# Shaping a nanobody against a DUF4277 domain

The target is a DUF4277 domain-containing protein from Cyanophyceae: MAHLPQQIISERIDDVVLLLEVMKKMGLPEILNQYLPRHWKQEGLDWGWVACIWLSYIISQGDHRKVRVREWVEQRHYTIEQVCGIKIRETDFTDDRLGILLKRLSKPETWK

The starting nanobody, numbered sequentially rather than by an antibody scheme: EVQLVESGGGLVQAGGSLRLSCVASGITSGLNFMAWYRQPPGNERDWVATIVPPVKLYADSVKGRFTVSRDNAKNTLYLQMNSLEPEDTATYYCWDILKNIWGQGTLVTVSS

Backbone model:
């Protein structure tokens, strides 16, 4: 009988791993970064990764509510960091941060 | 104000094909973050496909059989469904992820 790794037992990873792997292989974070340039003073994740991880939440949960995204990411943060090769800061998925992202994505000029 | 109207559902035999349409009316930013979901009778909504141009993402259960596409001139999102199976029976919804607007749904019934 195979033992489950502790990380799998403590995190819900099935959907997010597959989605993030595909997004990473297709270069979606890099594409979105071109539309969402990061200010030089900005710390934390590039907007492309914030968007991709948020999209993974939306797809997995069928839920647009920003208030639950932070908890969902925290429950899976180690898995997300390992799959994507990134570091997640405490403030990367706050309501304020996601609100800024949504406003930028909704503006026509973002997409030219 | 944006509204989404799905059409193209109906009764089809297993192995058959259907093309669903989702027409966006009102002012849109283009069809840049759009998704298809389905709700089988008596079950939760399941993710089917997402388009974030040029990237298309599919649930494993439909990969290779379904294709999402868009026609920005007609403000229309499509879902081409091939090799339909009885398990594909559901009400299909399109979703504008950025505006958090859902269509009313179109019923697909796949008979054996």
């Amino acid at each position: 009988m195979a033992h489950l790794p502790q990380q799998i037992i403590s995190e819900r990873i099935d959907d997010v791993v597959l989605l993030l792997e595909v997004m990473k292989k297709m270069g979606l974070p890099e594409i979105l970064n071109q539309y969402l340039p990061r200010h030089w003073k900005q710390e934390g994740l590039d907007w492309g990764w914030v968007a991709c991880i948020w999209l993974s939440y939306i797809i997995s949960q069928g839920d647009h509510r920003k208030v639950r995204v932070r908890e969902w990411v925290e429950q899976r943060h180690y898995t997300i960091e390992q799959v994507c090769g990134i570091k997640i800061r405490e403030t990367d998925f706050t309501d304020d941060r996601l609100g800024i992202l949504l406003k930028r994505l909704s503006k026509p000029e973002t997409w030219k | 104000e944006v509204q989404l109207v799905e059409s193209g559902g109906g009764l089809v035999q297993a192995g058959g094909s259907l093309r669903l349409s989702c027409v966006a009316s009102g002012i849109t930013s283009g069809l840049n973050f759009m998704a298809w979901y389905r709700q089988p009778p008596g079950n939760e909504r399941d993710w089917v496909a997402t388009i974030v141009p040029p990237v298309k993402l599919y649930a494993d259960s439909v990969k290779g059989r379904f294709t999402v596409s868009r026609d920005n001139a007609k403000n229309t999102l499509y879902l081409q469904m091939n090799s339909l199976e009885p398990e594909d029976t559901a009400t299909y919804y399109c979703w504008d992820i950025l505006k958090n607007i859902w269509g009313q749904g179109t019923l697909v019934t796949v008979s054996s």

All structures and binding effects described here come from computer predictions, not from measurements.

## Across the three binding loops

Q: The first mutant changes the binder's serine 29 to leucine, valine 55 to threonine and leucine 98 to threonine. Ser29 grazes target Ser106, Val55 rests on target Met26 and Leu28, and Leu98 on target Leu102 and Leu105. What happens?

A: Predicted affinity falls sharply, and no reliable pose emerges. The threonines may bring hydroxyls into greasy contacts, though simultaneous substitutions cannot be judged separately.

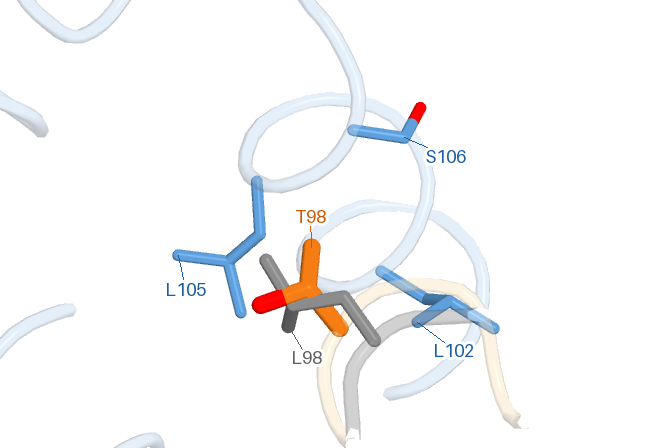
Leucine 98 to threonine near target Leu102, Leu105 and Ser106, with the old side chain gray, the new one orange and target residues blue. Each close-up shows one of several predicted models, with close polar atoms joined by dashes; the text goes by what most predictions agree on, which may be fewer bonds.

Q: What about phenylalanine 33 to glycine, lysine 56 to threonine and leucine 57 to proline? Phe33 lies against target Leu55, Leu105 and Trp111, Lys56 skims target Met26, and Leu57 meets target Met23 and Met26.

A: The modelled interaction gets much weaker, with no dependable placement. Glycine probably leaves a cavity, and proline could distort the CDR2 backbone.

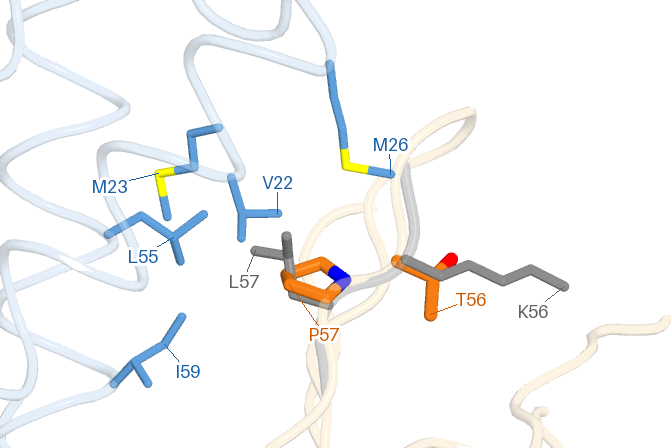
Leucine 57 to proline and lysine 56 to threonine, laid onto the earlier pose near target Met23 and Met26.

Q: Thr50 touches target Leu55, Val55 covers target Met26 and Leu28, and Leu98 covers target Leu102 and Leu105. How do threonine 50 to isoleucine, valine 55 to isoleucine and leucine 98 to glutamine fare?

A: There is a large decrease in predicted affinity, and the pose is uncertain. Glutamine's polar amide may suit the target leucines poorly, or the isoleucines may lack room.

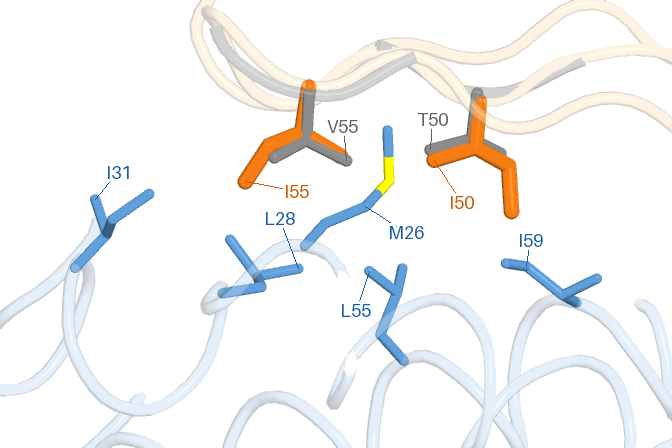
Valine 55 to isoleucine and threonine 50 to isoleucine, superimposed on the earlier pose beside target Met26, Leu28 and Leu55.

Q: Asn32, Thr50 and Ile97 contact target Trp111, Leu55 and Ile58, respectively. What follows from asparagine 32 to valine, threonine 50 to tryptophan and isoleucine 97 to tyrosine?

A: Predicted affinity drops steeply, and the binder finds no convincing position. The new aromatic rings may crowd the target helix bearing Leu55 and Ile58.

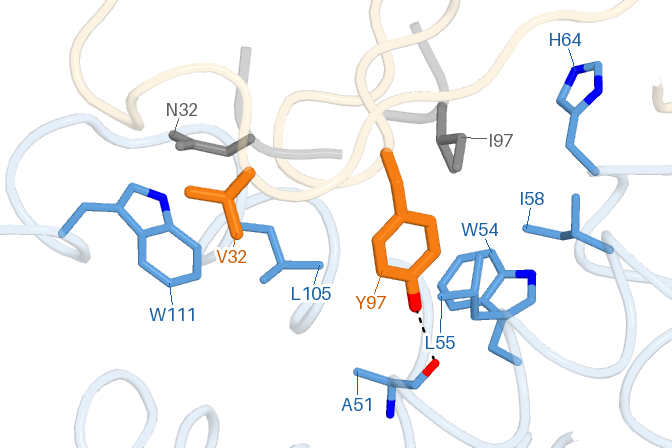
Isoleucine 97 to tyrosine and asparagine 32 to valine, with target Leu55, Ile58 and Trp111.

Q: Asn32 leans on target Trp111, Phe33 on target Leu55, Leu105 and Trp111, and Asn100 on target His64. What do asparagine 32 to tyrosine, phenylalanine 33 to isoleucine and asparagine 100 to serine do?

A: They make the modelled interaction far weaker, leaving no trustworthy pose. Tyrosine may be too bulky, or branched isoleucine may fit the pocket poorly. The starting sequence remains the working design.

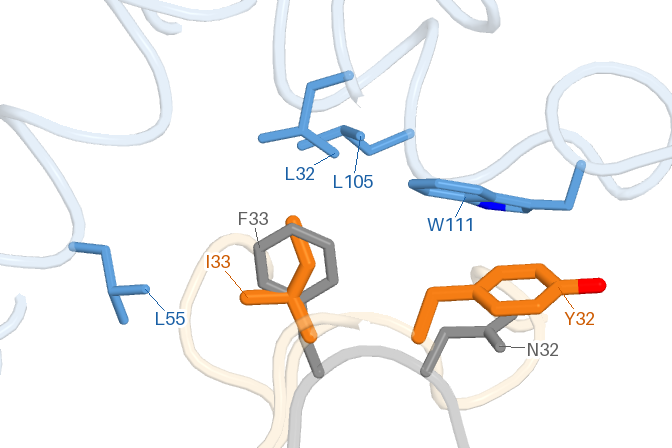
Phenylalanine 33 to isoleucine and asparagine 32 to tyrosine near target Leu55, Leu105 and Trp111.

## The CDR2 loop

Q: Lys56 makes only glancing contact with target Met26. What is the effect of lysine 56 to valine?

A: Predicted affinity rises greatly, and this mutant becomes the working design. Val56 still only brushes target Met26, but the backbone of binder Pro53 gains a hydrogen bond to target Tyr35. The benefit therefore seems indirect: replacing a flexible, charged side chain may help the loop settle.

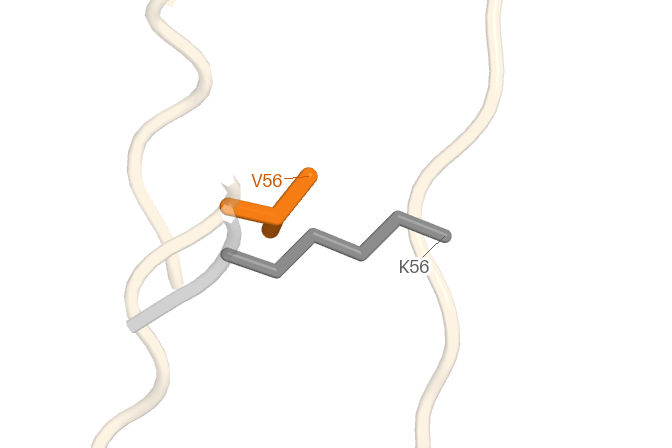
Lysine 56 to valine, with no target residue near enough to draw.

Q: With Pro53 hydrogen-bonded through its backbone to target Tyr35, what does proline 53 to isoleucine do?

A: The modelled interaction weakens markedly and the pose shifts. Ile53 lacks that bond and just grazes target Trp111. Ile97 gains contact with target Ile58, but Phe33, Thr50 and Val52 lose target Trp54, Leu55 and Trp111, respectively. Proline's ring restricts the backbone, which probably keeps this loop in shape.

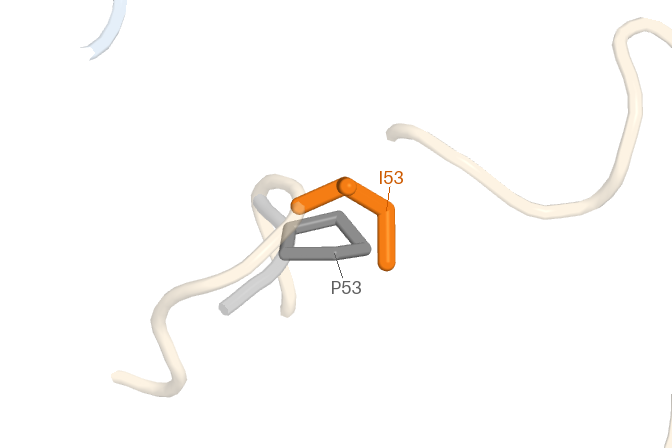
Proline 53 to isoleucine, with no target residue within drawing range.

## CDR1 and the surface around target Trp111

Q: Thr28, in CDR1, has no consistent contact with the target. How does threonine 28 to aspartate turn out?

A: Predicted affinity decreases substantially. Asp28 lightly touches target Pro108, and target His64 gains a backbone hydrogen bond from Ile97 and contact with Asn100, while Phe33 loses target Trp54. These mixed changes do not clearly explain the result.

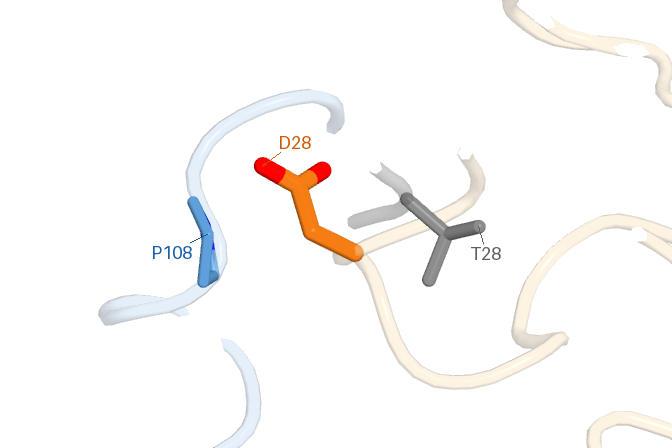
Threonine 28 to aspartate beside target Pro108.

Q: Ser29 skims target Ser106, and Pro54 rests on target Ile31. Leu98 lies against target Leu102 and Leu105, its backbone hydrogen-bonded to target Arg65. What comes of serine 29 to tyrosine, proline 54 to glutamine and leucine 98 to isoleucine?

A: The modelled interaction gets stronger, and all three substitutions enter the working design. Tyr29 presses on target Ser106 and forms a backbone hydrogen bond to target Trp111. Gln54 keeps target Ile31, while Ile98 meets target Leu105 and Ser106 without the Arg65 bond.

Phe33 and Pro53 reach target Leu32, and Pro53 exchanges its hydrogen bond to target Tyr35 for packing. Thr50 loses target Leu55, and Val52 loses target Trp111. Fuller coverage around target Ser106 may outweigh the losses, but no single substitution can take the credit.

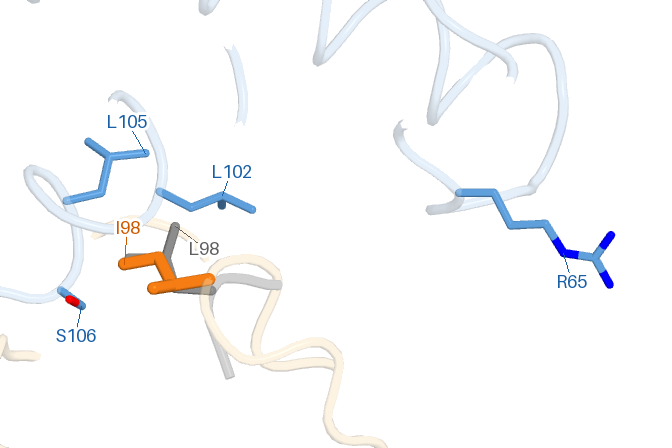
Leucine 98 to isoleucine among target Arg65, Leu102, Leu105 and Ser106.

Q: Phe33 now sits among target Leu32, Trp54, Leu55, Leu105 and Trp111. How does phenylalanine 33 to tyrosine compare?

A: Predicted affinity plunges, and no credible pose remains. The only addition is a hydroxyl, which suggests that this hydrophobic pocket lacks either room or a hydrogen-bond partner for it.

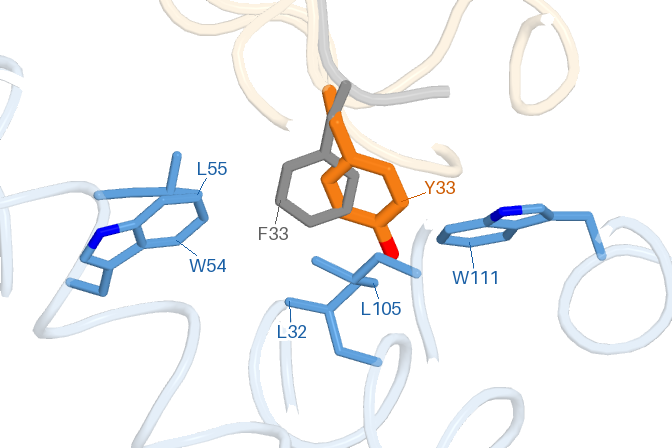
Phenylalanine 33 to tyrosine, laid onto the earlier pose among target Leu32, Trp54, Leu55, Leu105 and Trp111.

Q: Asn32 lies against target Trp111. What does asparagine 32 to tryptophan bring?

A: The result is a much weaker modelled interaction. Trp32 touches the same target residue, while Pro53 loses target Tyr35. The large ring finds no new partner and may nudge CDR2 away.

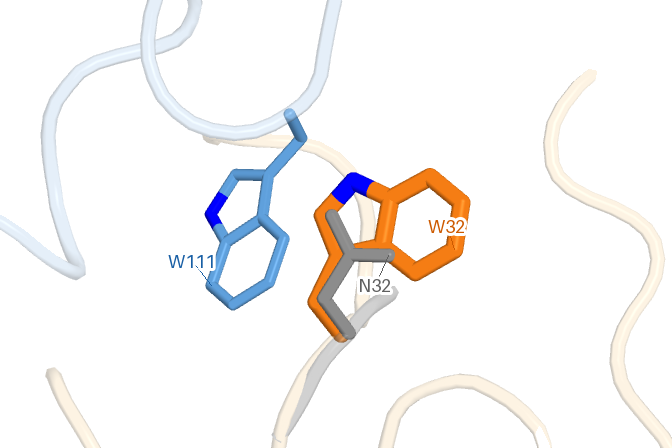
Asparagine 32 to tryptophan next to target Trp111.

## Along the target's hydrophobic helices

Q: Val52, in CDR2, rests on target Leu28. What happens with valine 52 to phenylalanine?

A: Predicted affinity falls a long way. Phe52 reaches target Met26 as well as Leu28, Gln54 hydrogen-bonds to target Tyr35, and Leu57 and Ile97 gain target Met26 and Ile58, respectively. However, Asn32 loses target Trp111, Phe33 loses target Trp54, and Val55 loses target Leu28. The ring seems to win local contacts by unsettling its neighbours.

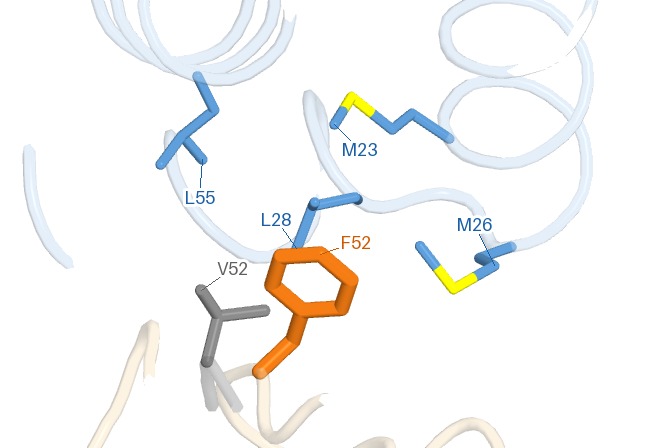
Valine 52 to phenylalanine near target Met23, Met26, Leu28 and Leu55.

Q: Tyr29 contacts target Ser106 and Trp111, Phe33 fills the pocket around target Leu55, and Ile98 meets target Leu105 and Ser106. What about tyrosine 29 to leucine, phenylalanine 33 to aspartate and isoleucine 98 to valine?

A: The modelled interaction becomes far weaker, with no well-defined pose. Burying aspartate's charge among leucines and tryptophans is a likely cause, although the other substitutions may contribute.

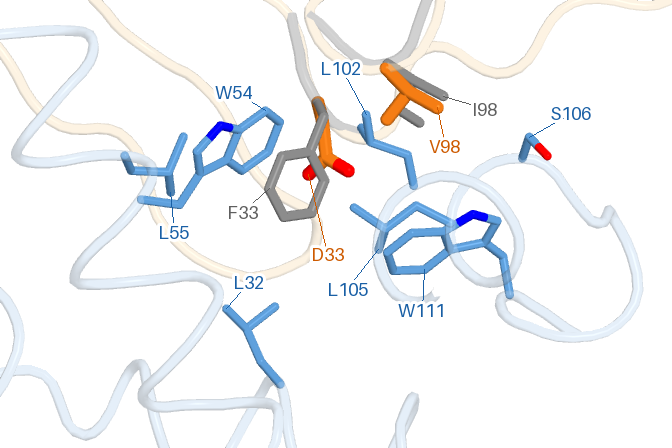
Phenylalanine 33 to aspartate and isoleucine 98 to valine, superimposed on the earlier pose near target Leu55, Leu105 and Trp111.

Q: Thr28 brushes target Ser106 and Pro108, Phe33 occupies the same pocket, and Trp95 in CDR3 lies on target Ile58 and His64. How do threonine 28 to aspartate, phenylalanine 33 to methionine and tryptophan 95 to histidine fare?

A: Predicted affinity increases, making this mutant the working design. Asp28 settles against target Pro108, Met33 retains target Leu55, Leu105 and Trp111, and His95 makes no lasting contact. Ile97 gains target Leu55, while Pro53 loses target Leu32.

Flexible, nonpolar methionine may adapt to the pocket, and the smaller histidine may let CDR3 approach, but neither is tested alone. Asp28 was unfavorable by itself in an earlier design, so it either depends on context or is carried by its companions.

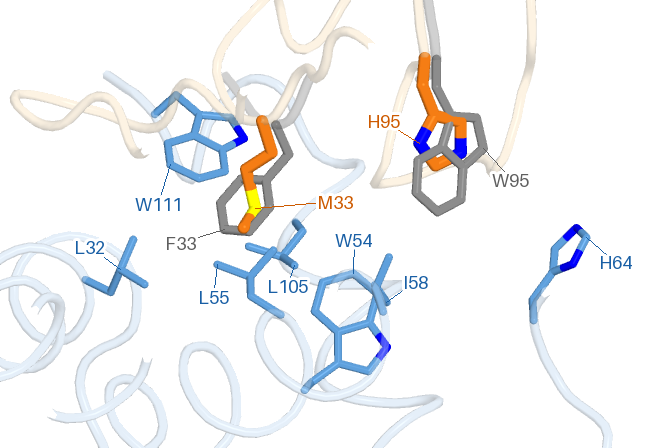
Phenylalanine 33 to methionine and tryptophan 95 to histidine, with target Leu55, Ile58, His64, Leu105 and Trp111.

Q: Asn32 touches target Trp111, Pro53 touches target Tyr35 and Trp111, and Ile98 touches target Leu105 and Ser106. What results from asparagine 32 to leucine, proline 53 to phenylalanine and isoleucine 98 to leucine?

A: A steep fall in predicted affinity follows, and the binder cannot be placed reliably. Losing the proline is a plausible cause, since replacing it alone was also costly.

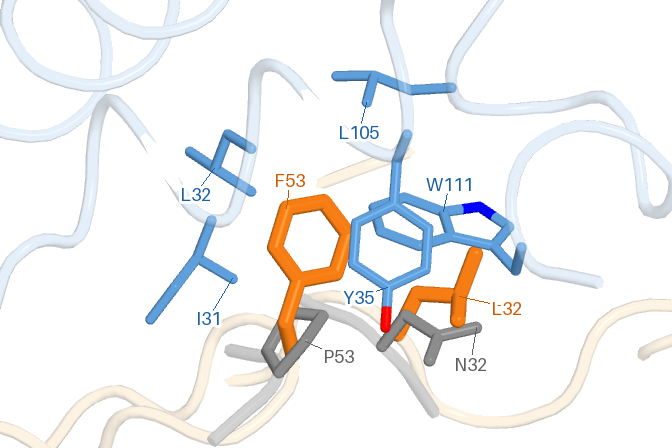
Proline 53 to phenylalanine and asparagine 32 to leucine, laid onto the earlier pose near target Tyr35 and Trp111.

Q: Asn32 rests on target Trp111, Val55 on target Met26 and Leu28, and Val56 grazes target Met26. What do asparagine 32 to leucine, valine 55 to leucine and valine 56 to isoleucine do?

A: The modelled interaction gets considerably weaker, and the pose is unresolved. Even modest extra bulk may crowd CDR2, or position 32 may need its asparagine.

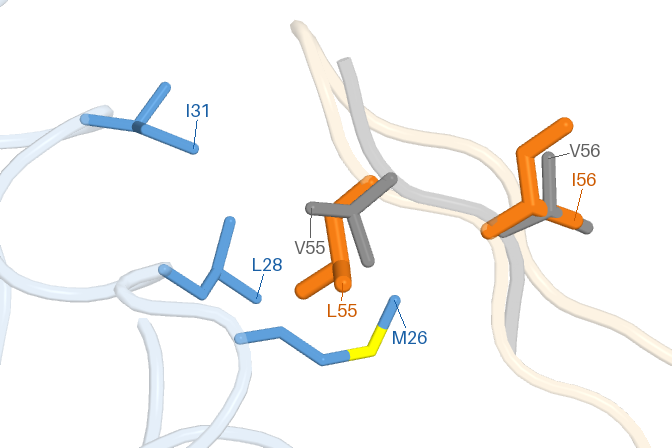
Valine 55 to leucine and valine 56 to isoleucine, superimposed on the earlier pose beside target Met26, Leu28 and Ile31.

## The interface as a whole

The best design carries Asp28, Tyr29, Met33, Gln54, Val56, His95 and Ile98, with a confidently modelled interface and far higher predicted affinity than the start: EVQLVESGGGLVQAGGSLRLSCVASGIDYGLNMMAWYRQPPGNERDWVATIVPQVVLYADSVKGRFTVSRDNAKNTLYLQMNSLEPEDTATYYCHDIIKNIWGQGTLVTVSS

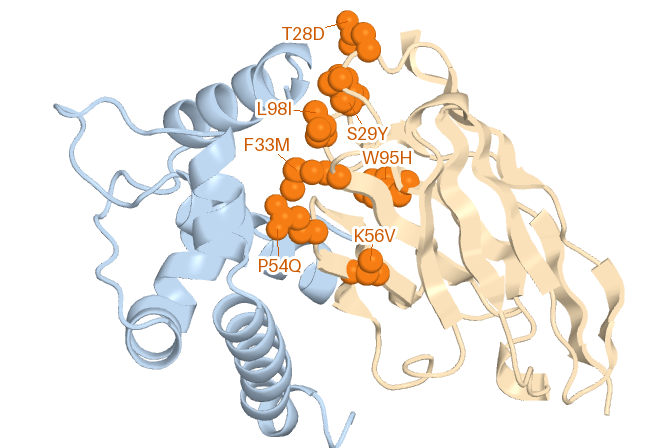
The final complex, with the target pale blue, the binder pale orange and side chains that differ from the start as orange spheres.

The predictions favor close, mostly nonpolar packing against the target's helices. Binder position 33 suits methionine or phenylalanine against target Leu55, Leu105 and Trp111, with Asn32 and Pro53 also meeting Trp111. Compact Val52 and Val55 cover target Leu28, Leu57 meets target Met23, and Gln54 meets target Ile31. Valine is preferred over lysine at position 56 despite little direct contact.

In CDR3, aliphatic Ile97 lies on target Trp54 and Leu55, and Ile98 on target Leu105 and Ser106, with Tyr29 also covering Ser106. Framework Trp47 holds against target Leu19 and Ile59. Framework Glu44 sits near the like-charged target Asp63, a possible repulsion that remains untested.

The predictions argue against polar or charged groups at position 33, large rings at 32 and 52, and replacing Pro53. Mutants that alter Val55 or put a polar residue at 98 also fare poorly, though always alongside other substitutions.